Engineer: How does a helical minibinder hold on to a surface where aromatic rings and greasy side chains lie among charges and exposed backbone? That is the problem at this site, made largely of strands, on the ribosomal processing cysteine protease Prp from Catenibacterium.

The target sequence is: MTHVDVVYHAGQIQSIKVEGHAGQDEYGKDLACAGISTAVVGIYNMLEAKGFMKDGNLANVESGYSYFEIFNNREDYQIILETLLKILETVEYSYEQYVKINTREV

The starting binder is: DEKLLKQVRELYFWVVVAIEDGEAFELAEFIVNQAKRIVEENPEYVDVVKRLKKIIEDVEKAAESGDEEKLREALERAREILKDIIMELA

Backbone model:
Amino acid sequence: MTHVDVVYHAGQIQSIKVEGHAGQDEYGKDLACAGISTAVVGIYNMLEAKGFMKDGNLANVESGYSYFEIFNNREDYQIILETLLKILETVEYSYEQYVKINTREV
Amino acid sequence: DEKLLKQVRELYFWVVVAIEDGEAFELAEFIVNQAKRIVEENPEYVDVVKRLKKIIEDVEKAAESGDEEKLREALERAREILKDIIMELA
């Protein structure tokens, strides 16, 4: 199962963590992982193009972890990460047994 | 410089996992070992090495104590130090 943890501060996204398994064990899991991986890479590339590397931390670890954390916020970073969250919600709706999204406020 | 920055960004992530997912004791040894690797591979970055050695000492001591609150506090301090290093190198 892929786990998505979203952290909000003052009603804005502070971080998104996407955690999944490296191996394949079911057909539906493979489709969900492929969709998530594509979305994460696309969002990574967009954030990098906007200069995010100077304003936050990105990690994409080979064990299937992807992590986005804002240190210095900008409105465009919020829109981009909200887009990622909407994509993940779309995958969750289609593959709810393989994706779980959790949110919290700090 | 890019190698060091990448290593610190990844170490930062594992510290976040240890704190946020309640895996402090499970990940403490791994975090210490990754920090030691960064020290060994990047001796020319004297200030960064000094700060990483402090993280190593704090986390090892807290983990050996068996006190979860002390370990979480050490990891939170590590998180802030690593954030500062990232912002300085970025």

Analyst: The structures and binding effects are all computed, not measured, and may be mistaken. The binder's first helix lies across the target's strands, with Arg9 at one end of the contact, Tyr12, Phe13 and Trp14 in the middle, and Glu20 and Asp21 at the other end. Its fourth helix meets target Glu69 and Phe71. Each variant is compared with the parent sequence, the best binder up to that point, and its mutations carry forward only if it ranks better.

Engineer: What happens with Phe13 to Tyr, in the first helix?

Analyst: It ranks about the same. Phenylalanine rests against target Lys17, Ala59, Val61, Tyr65 and Tyr67. Tyrosine adds a hydrogen bond to target Glu19 but gives up Val61 and Tyr65, while binder Tyr12 picks up target Tyr67. The gains and losses may cancel.

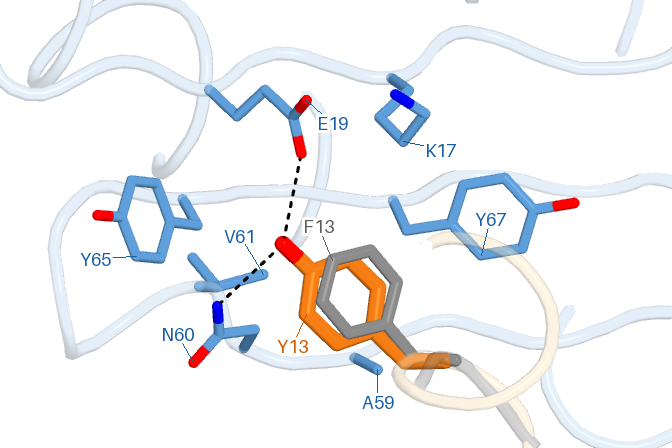
Phe13 to Tyr, with the old side chain gray, the new one orange, and target residues including Glu19, Tyr65 and Tyr67 blue. Each close-up shows one of several predicted models, with close polar atoms joined by dashes; the text follows the consensus of the predictions, so the two can differ.

Engineer: And Phe13 to Asn, with Met87 to Trp in the fourth helix?

Analyst: That variant ranks far worse. In the parent sequence, Phe13 covers the strands and Met87 touches target Phe71. The variant cannot be placed reliably on the target, so there are no new contacts to show which mutation is responsible.

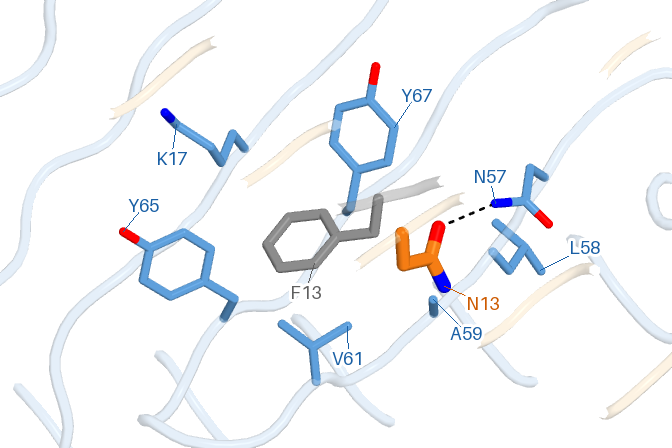
Phe13 to Asn, near target Ala59, Val61, Tyr65 and Tyr67.

Engineer: What about Arg9 to Leu by itself?

Analyst: It ranks far worse, with no dependable bound arrangement. Arginine hydrogen-bonds to target Asn57 and to the backbone of target Met53 and Gly56. Leucine's side chain can make no hydrogen bonds, which probably removes an anchor for the first helix.

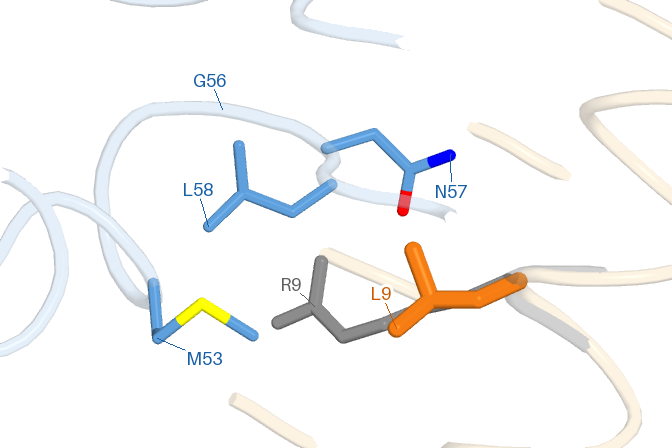
Arg9 to Leu, overlaid on the parent's pose beside target Met53, Gly56 and Asn57.

Engineer: How does Tyr12 to Trp fare?

Analyst: The ranking is much worse. Tryptophan keeps tyrosine's packing against target Asn57, Glu69 and Phe71 and adds Tyr67, but the hydrogen bond to Glu69 disappears. Binder Arg9 also loses its backbone hydrogen bond to target Asn57. Extra ring surface seems a poor exchange for a well-placed hydroxyl.

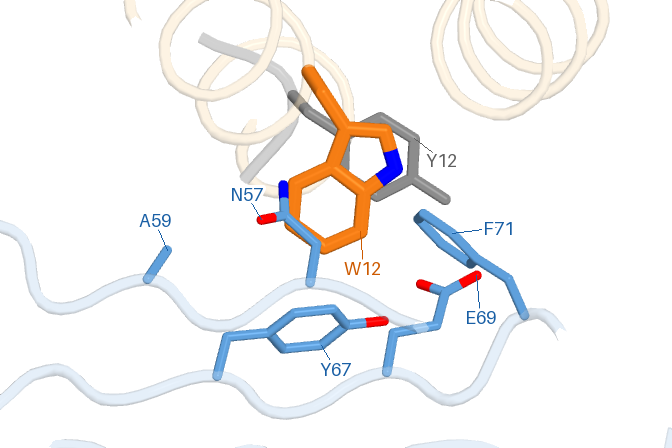
Tyr12 to Trp, among target Asn57, Tyr67, Glu69 and Phe71.

Engineer: Further along that helix, what does Trp14 to His do?

Analyst: It ranks worse. Tryptophan leans on target Tyr65, whereas histidine finds no lasting partner. The smaller, more polar ring probably cannot span the gap.

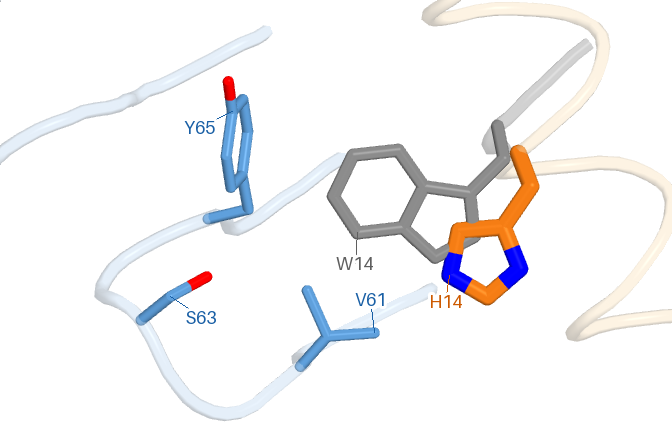
Trp14 to His, with target Val61, Ser63 and Tyr65.

Engineer: And Ile86 to Val, in the fourth helix?

Analyst: The ranking is essentially unchanged. Isoleucine sits against target Phe71, while valine only grazes that ring and target Gly56 and Asn57. A little less packing appears tolerable here, though the parent sequence keeps isoleucine.

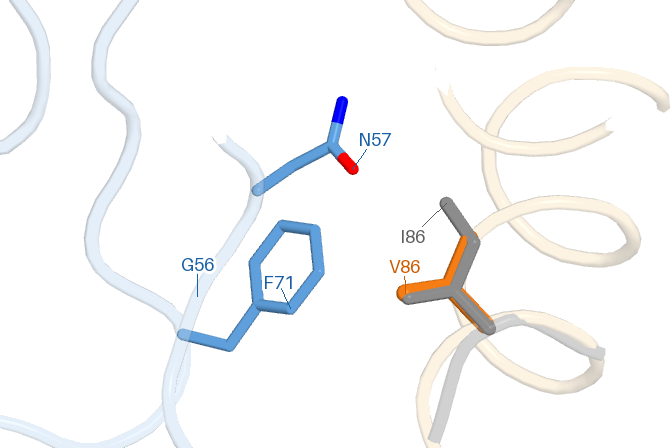
Ile86 to Val, beside target Gly56, Asn57 and Phe71.

Engineer: Suppose Lys83 to Tyr comes with Ile86 to Thr.

Analyst: Together they rank far worse. Both original side chains touch target Phe71, lysine presumably through its hydrocarbon stem. A bulky ring and a polar threonine could each disturb that patch, but the variant's placement is too uncertain to tell.

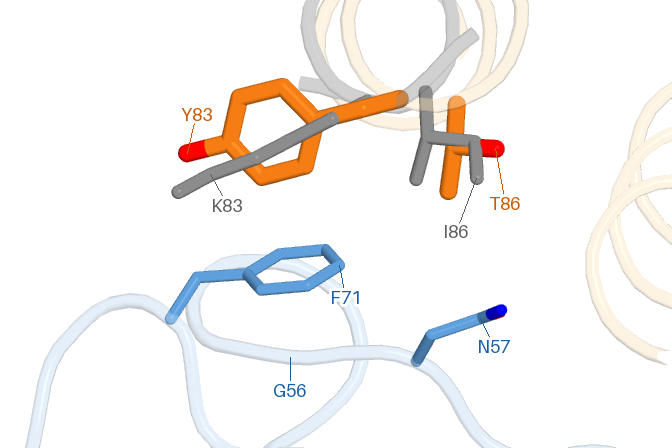
Lys83 to Tyr and Ile86 to Thr, with target Gly56, Asn57 and Phe71.

Engineer: What comes of Arg9 to Asn plus Phe13 to Ala?

Analyst: This pair ranks worse. Asparagine keeps the hydrogen bonds to target Asn57 but loses arginine's hold on Met53 and Gly56. Alanine sheds most of the ring's packing, retains target Tyr67 and makes a backbone hydrogen bond to target Tyr65. Binder Trp14, Val17 and Ala90 gain contacts with target Val61, Tyr65 and Lys54, respectively. This variant alone cannot separate the two mutations' effects.

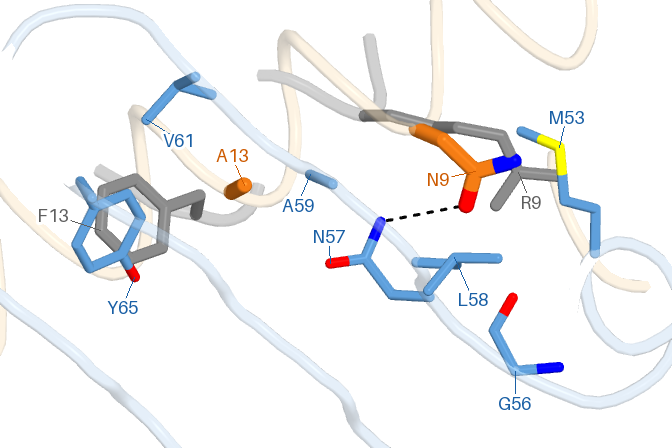
Arg9 to Asn and Phe13 to Ala, with target Met53, Asn57, Val61 and Tyr65.

Engineer: What about Asp21 to Ser, toward the end of the first helix?

Analyst: Serine ranks worse. Aspartate forms a salt bridge with target Lys17, despite lying near the target's acidic Asp5 and Glu19. Serine makes no stable contact, suggesting that the bridge is worth more than relief from those like charges.

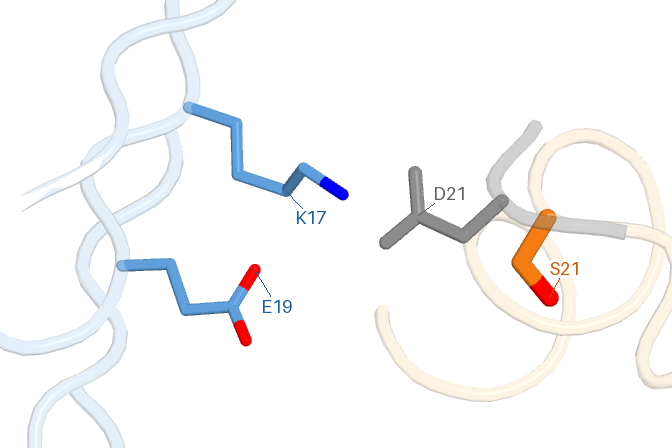
Asp21 to Ser, near target Lys17 and Glu19.

Engineer: And Arg9 to Tyr combined with Asp21 to Ser?

Analyst: The combination ranks far worse. No trustworthy complex emerges, so the new contacts are unknown. Arginine's hydrogen bonds and aspartate's salt bridge hold opposite ends of the helix's contact, and replacing both residues may loosen both ends.

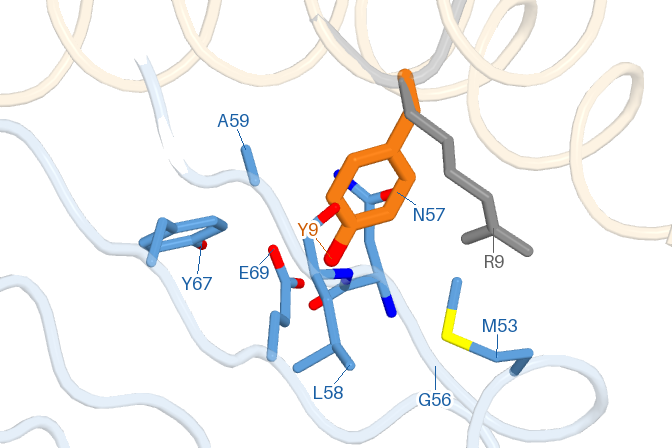
Arg9 to Tyr, overlaid on the parent's pose near target Met53, Gly56 and Asn57.

Engineer: At the binder's tail, what does Ala90 to Ser do?

Analyst: It ranks level with the parent sequence. Alanine just brushes target Met53 and Lys54. Serine hydrogen-bonds to that methionine's backbone, and binder Trp14 gains target Val61. A bond at the chain's end may do little more than replace one with water.

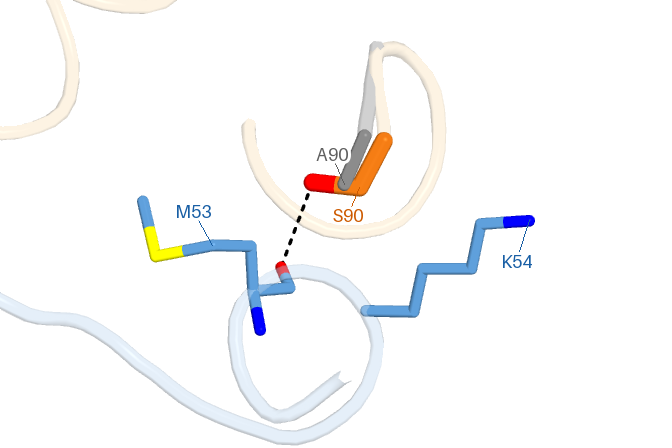
Ala90 to Ser, beside target Met53 and Lys54.

Engineer: How about Trp14 to Thr?

Analyst: That ranks worse. Like histidine, threonine loses the contact with target Tyr65. Binder Val17 and Asp21 engage that tyrosine instead, but binder Arg9 loses its backbone hydrogen bond to target Asn57. Both replacements point to a need for tryptophan's reach.

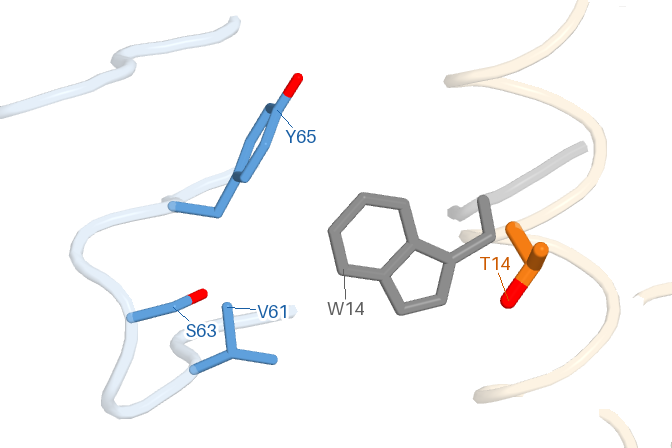
Trp14 to Thr, with target Val61, Ser63 and Tyr65.

Engineer: What happens with Arg9 to His and Glu20 to Gln?

Analyst: This variant ranks better and becomes the parent sequence. Histidine preserves the hydrogen bonds to target Asn57 and the Met53 backbone, and bonds to the backbone of target Leu58 in place of Gly56. Its ring nitrogens can donate or accept, which may suit this stretch of backbone. Glutamine trades a salt bridge with target Arg104 for a hydrogen bond to target Lys17.

Elsewhere, binder Leu5 meets target Met53, binder Lys6 pairs with target Glu48, and binder Trp14 reaches target Val61. Binder Asp21 also no longer lies close to target Asp5. Neither mutation can be given the credit alone.

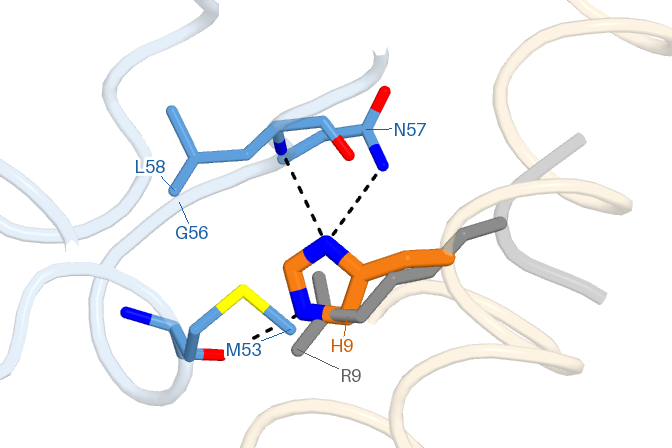
Arg9 to His, with target Met53, Gly56, Asn57 and Leu58.

Engineer: From that parent sequence, what does Val17 to Ile do?

Analyst: The ranking hardly moves, so valine stays. Isoleucine turns a glancing contact between the first helix and target Tyr65 into fuller packing. The contacts don't explain why that brings no gain.

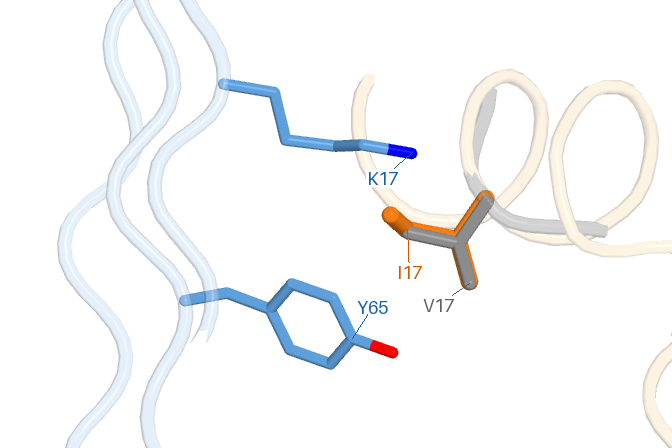
Binder Val17 to Ile, near target Lys17 and Tyr65.

Engineer: And His9 to Tyr?

Analyst: Tyrosine ranks far worse. It still packs at the site and bonds to the backbone of target Met53, but loses histidine's side-chain hydrogen bonds to target Asn57 and Leu58. Binder Lys6, Trp14 and Gln20 also lose their recently gained contacts. The position seems to depend on hydrogen-bond geometry that the longer ring cannot match.

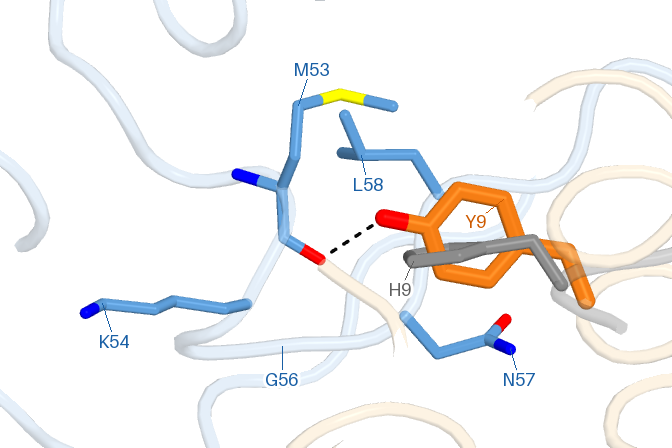
His9 to Tyr, among target Met53, Asn57 and Leu58.

Engineer: What is the result of Asp21 to Trp?

Analyst: It ranks worse. Tryptophan lies against target Lys17 but cannot pair with its charge. Binder Gln20 loses its hydrogen bond to that lysine, and binder Lys6 its bridge to target Glu48. As with serine, giving up the negative charge appears costly.

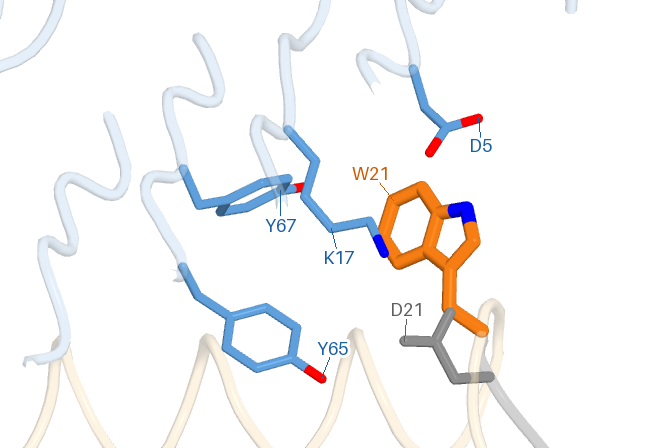
Asp21 to Trp, with target Asp5, Lys17, Tyr65 and Tyr67.

Engineer: How do Phe13 to His and Arg79 to Leu fare together?

Analyst: They rank much worse. Histidine hydrogen-bonds to target Tyr65 but loses Val61, while leucine removes the fourth helix's salt bridge to target Glu69 and finds no steady partner. Binder His9 gains a bond to the backbone of target Gly56, yet binder Leu5, Lys6 and Trp14 lose contacts. The missing bridge is a plausible cause, but either mutation could contribute.

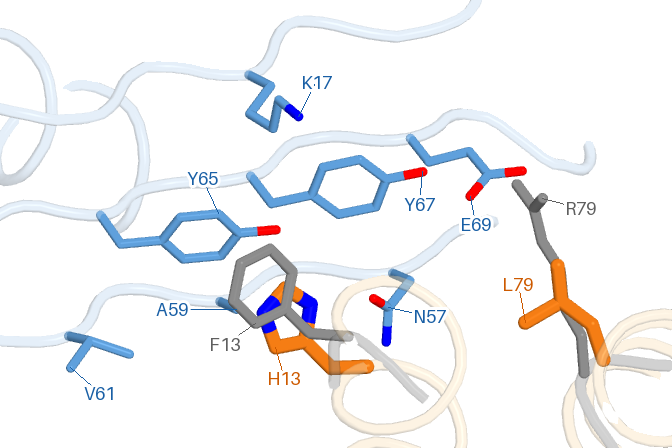
Phe13 to His and Arg79 to Leu, with target Val61, Tyr65, Tyr67 and Glu69.

Engineer: What about Phe13 to Ala on its own?

Analyst: Alanine ranks better and is carried forward. It gives up the ring's contacts with target Ala59 and Val61, still touches Tyr65 and Tyr67, and gains a backbone hydrogen bond to Tyr65. Binder His9 now packs against target Leu58, although binder Gln20 loses its hydrogen bond to target Lys17.

A small side chain may let the helix settle closer to the strands. The same mutation ranks worse alongside Arg9 to Asn, which suggests that asparagine is the liability there, or that alanine's benefit depends on the newer parent sequence.

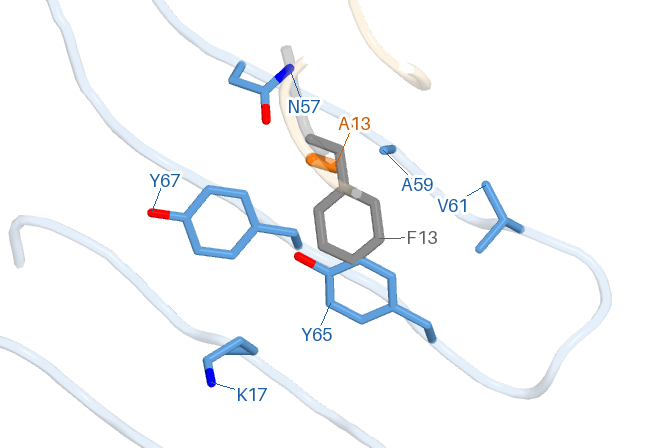
Phe13 to Ala, with target Ala59, Val61, Tyr65 and Tyr67.

Engineer: And Lys83 to Trp with Ile86 to Trp?

Analyst: That variant ranks far worse. The parent's side chains both rest on target Phe71, whereas the variant has no reliable docked position. Two large rings may crowd the patch, though no contacts are available to confirm it.

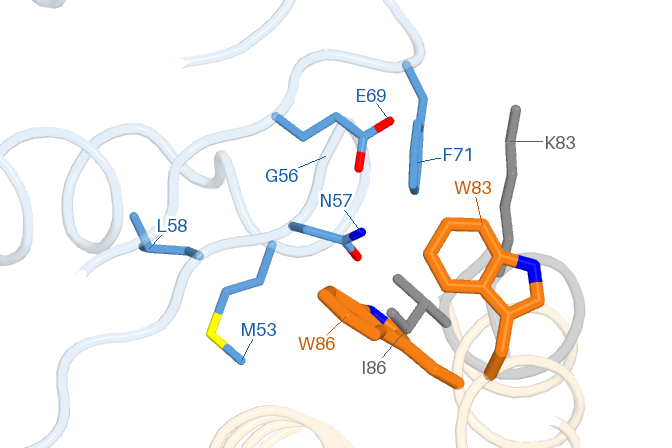
Lys83 to Trp and Ile86 to Trp, near target Asn57, Glu69 and Phe71.

Engineer: Which design is best overall?

Analyst: The one carrying Arg9 to His, Phe13 to Ala and Glu20 to Gln. It ranks far better than the start, and its interface is predicted with confidence.

Its sequence is: DEKLLKQVHELYAWVVVAIQDGEAFELAEFIVNQAKRIVEENPEYVDVVKRLKKIIEDVEKAAESGDEEKLREALERAREILKDIIMELA

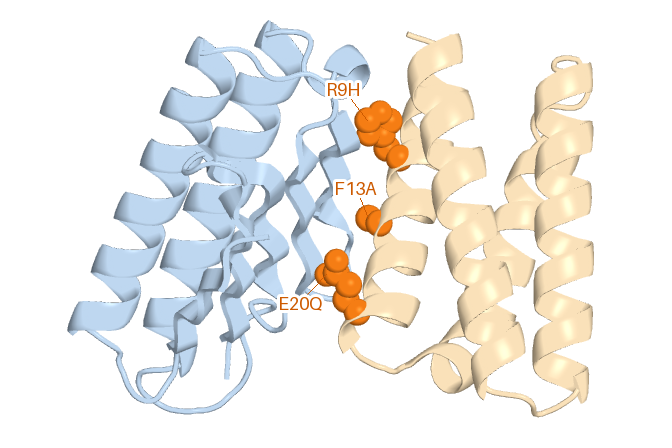
The final complex, with the target pale blue, the binder pale orange, and side chains that differ from the start as orange spheres.

Engineer: So what does this target want from a binder?

Analyst: The predictions favor a first helix held by well-placed hydrogen bonds. Binder position 9 suits a polar side chain that reaches both target Asn57 and the neighboring backbone, as histidine and arginine do. Binder Tyr12 supplies a hydrogen bond to target Glu69, and alanine beats phenylalanine at 13, at least alongside His9 and Gln20. Position 14 favors tryptophan's broad ring against target Tyr65, and position 21 an acid facing target Lys17.

On the fourth helix, the favored design keeps Arg79 paired with target Glu69, and the aliphatic parts of binder Lys83, Ile86 and Met87 around target Phe71. The evidence there is less direct, coming mostly from paired mutations. Conservative changes at binder positions 17, 86 and 90 make little difference.

The predictions argue against leucine or tyrosine at 9, tryptophan at 12, smaller polar residues at 14, and loss of the charge at 21. They also disfavor every tested combination that brings new aromatic rings to the fourth helix beside target Phe71.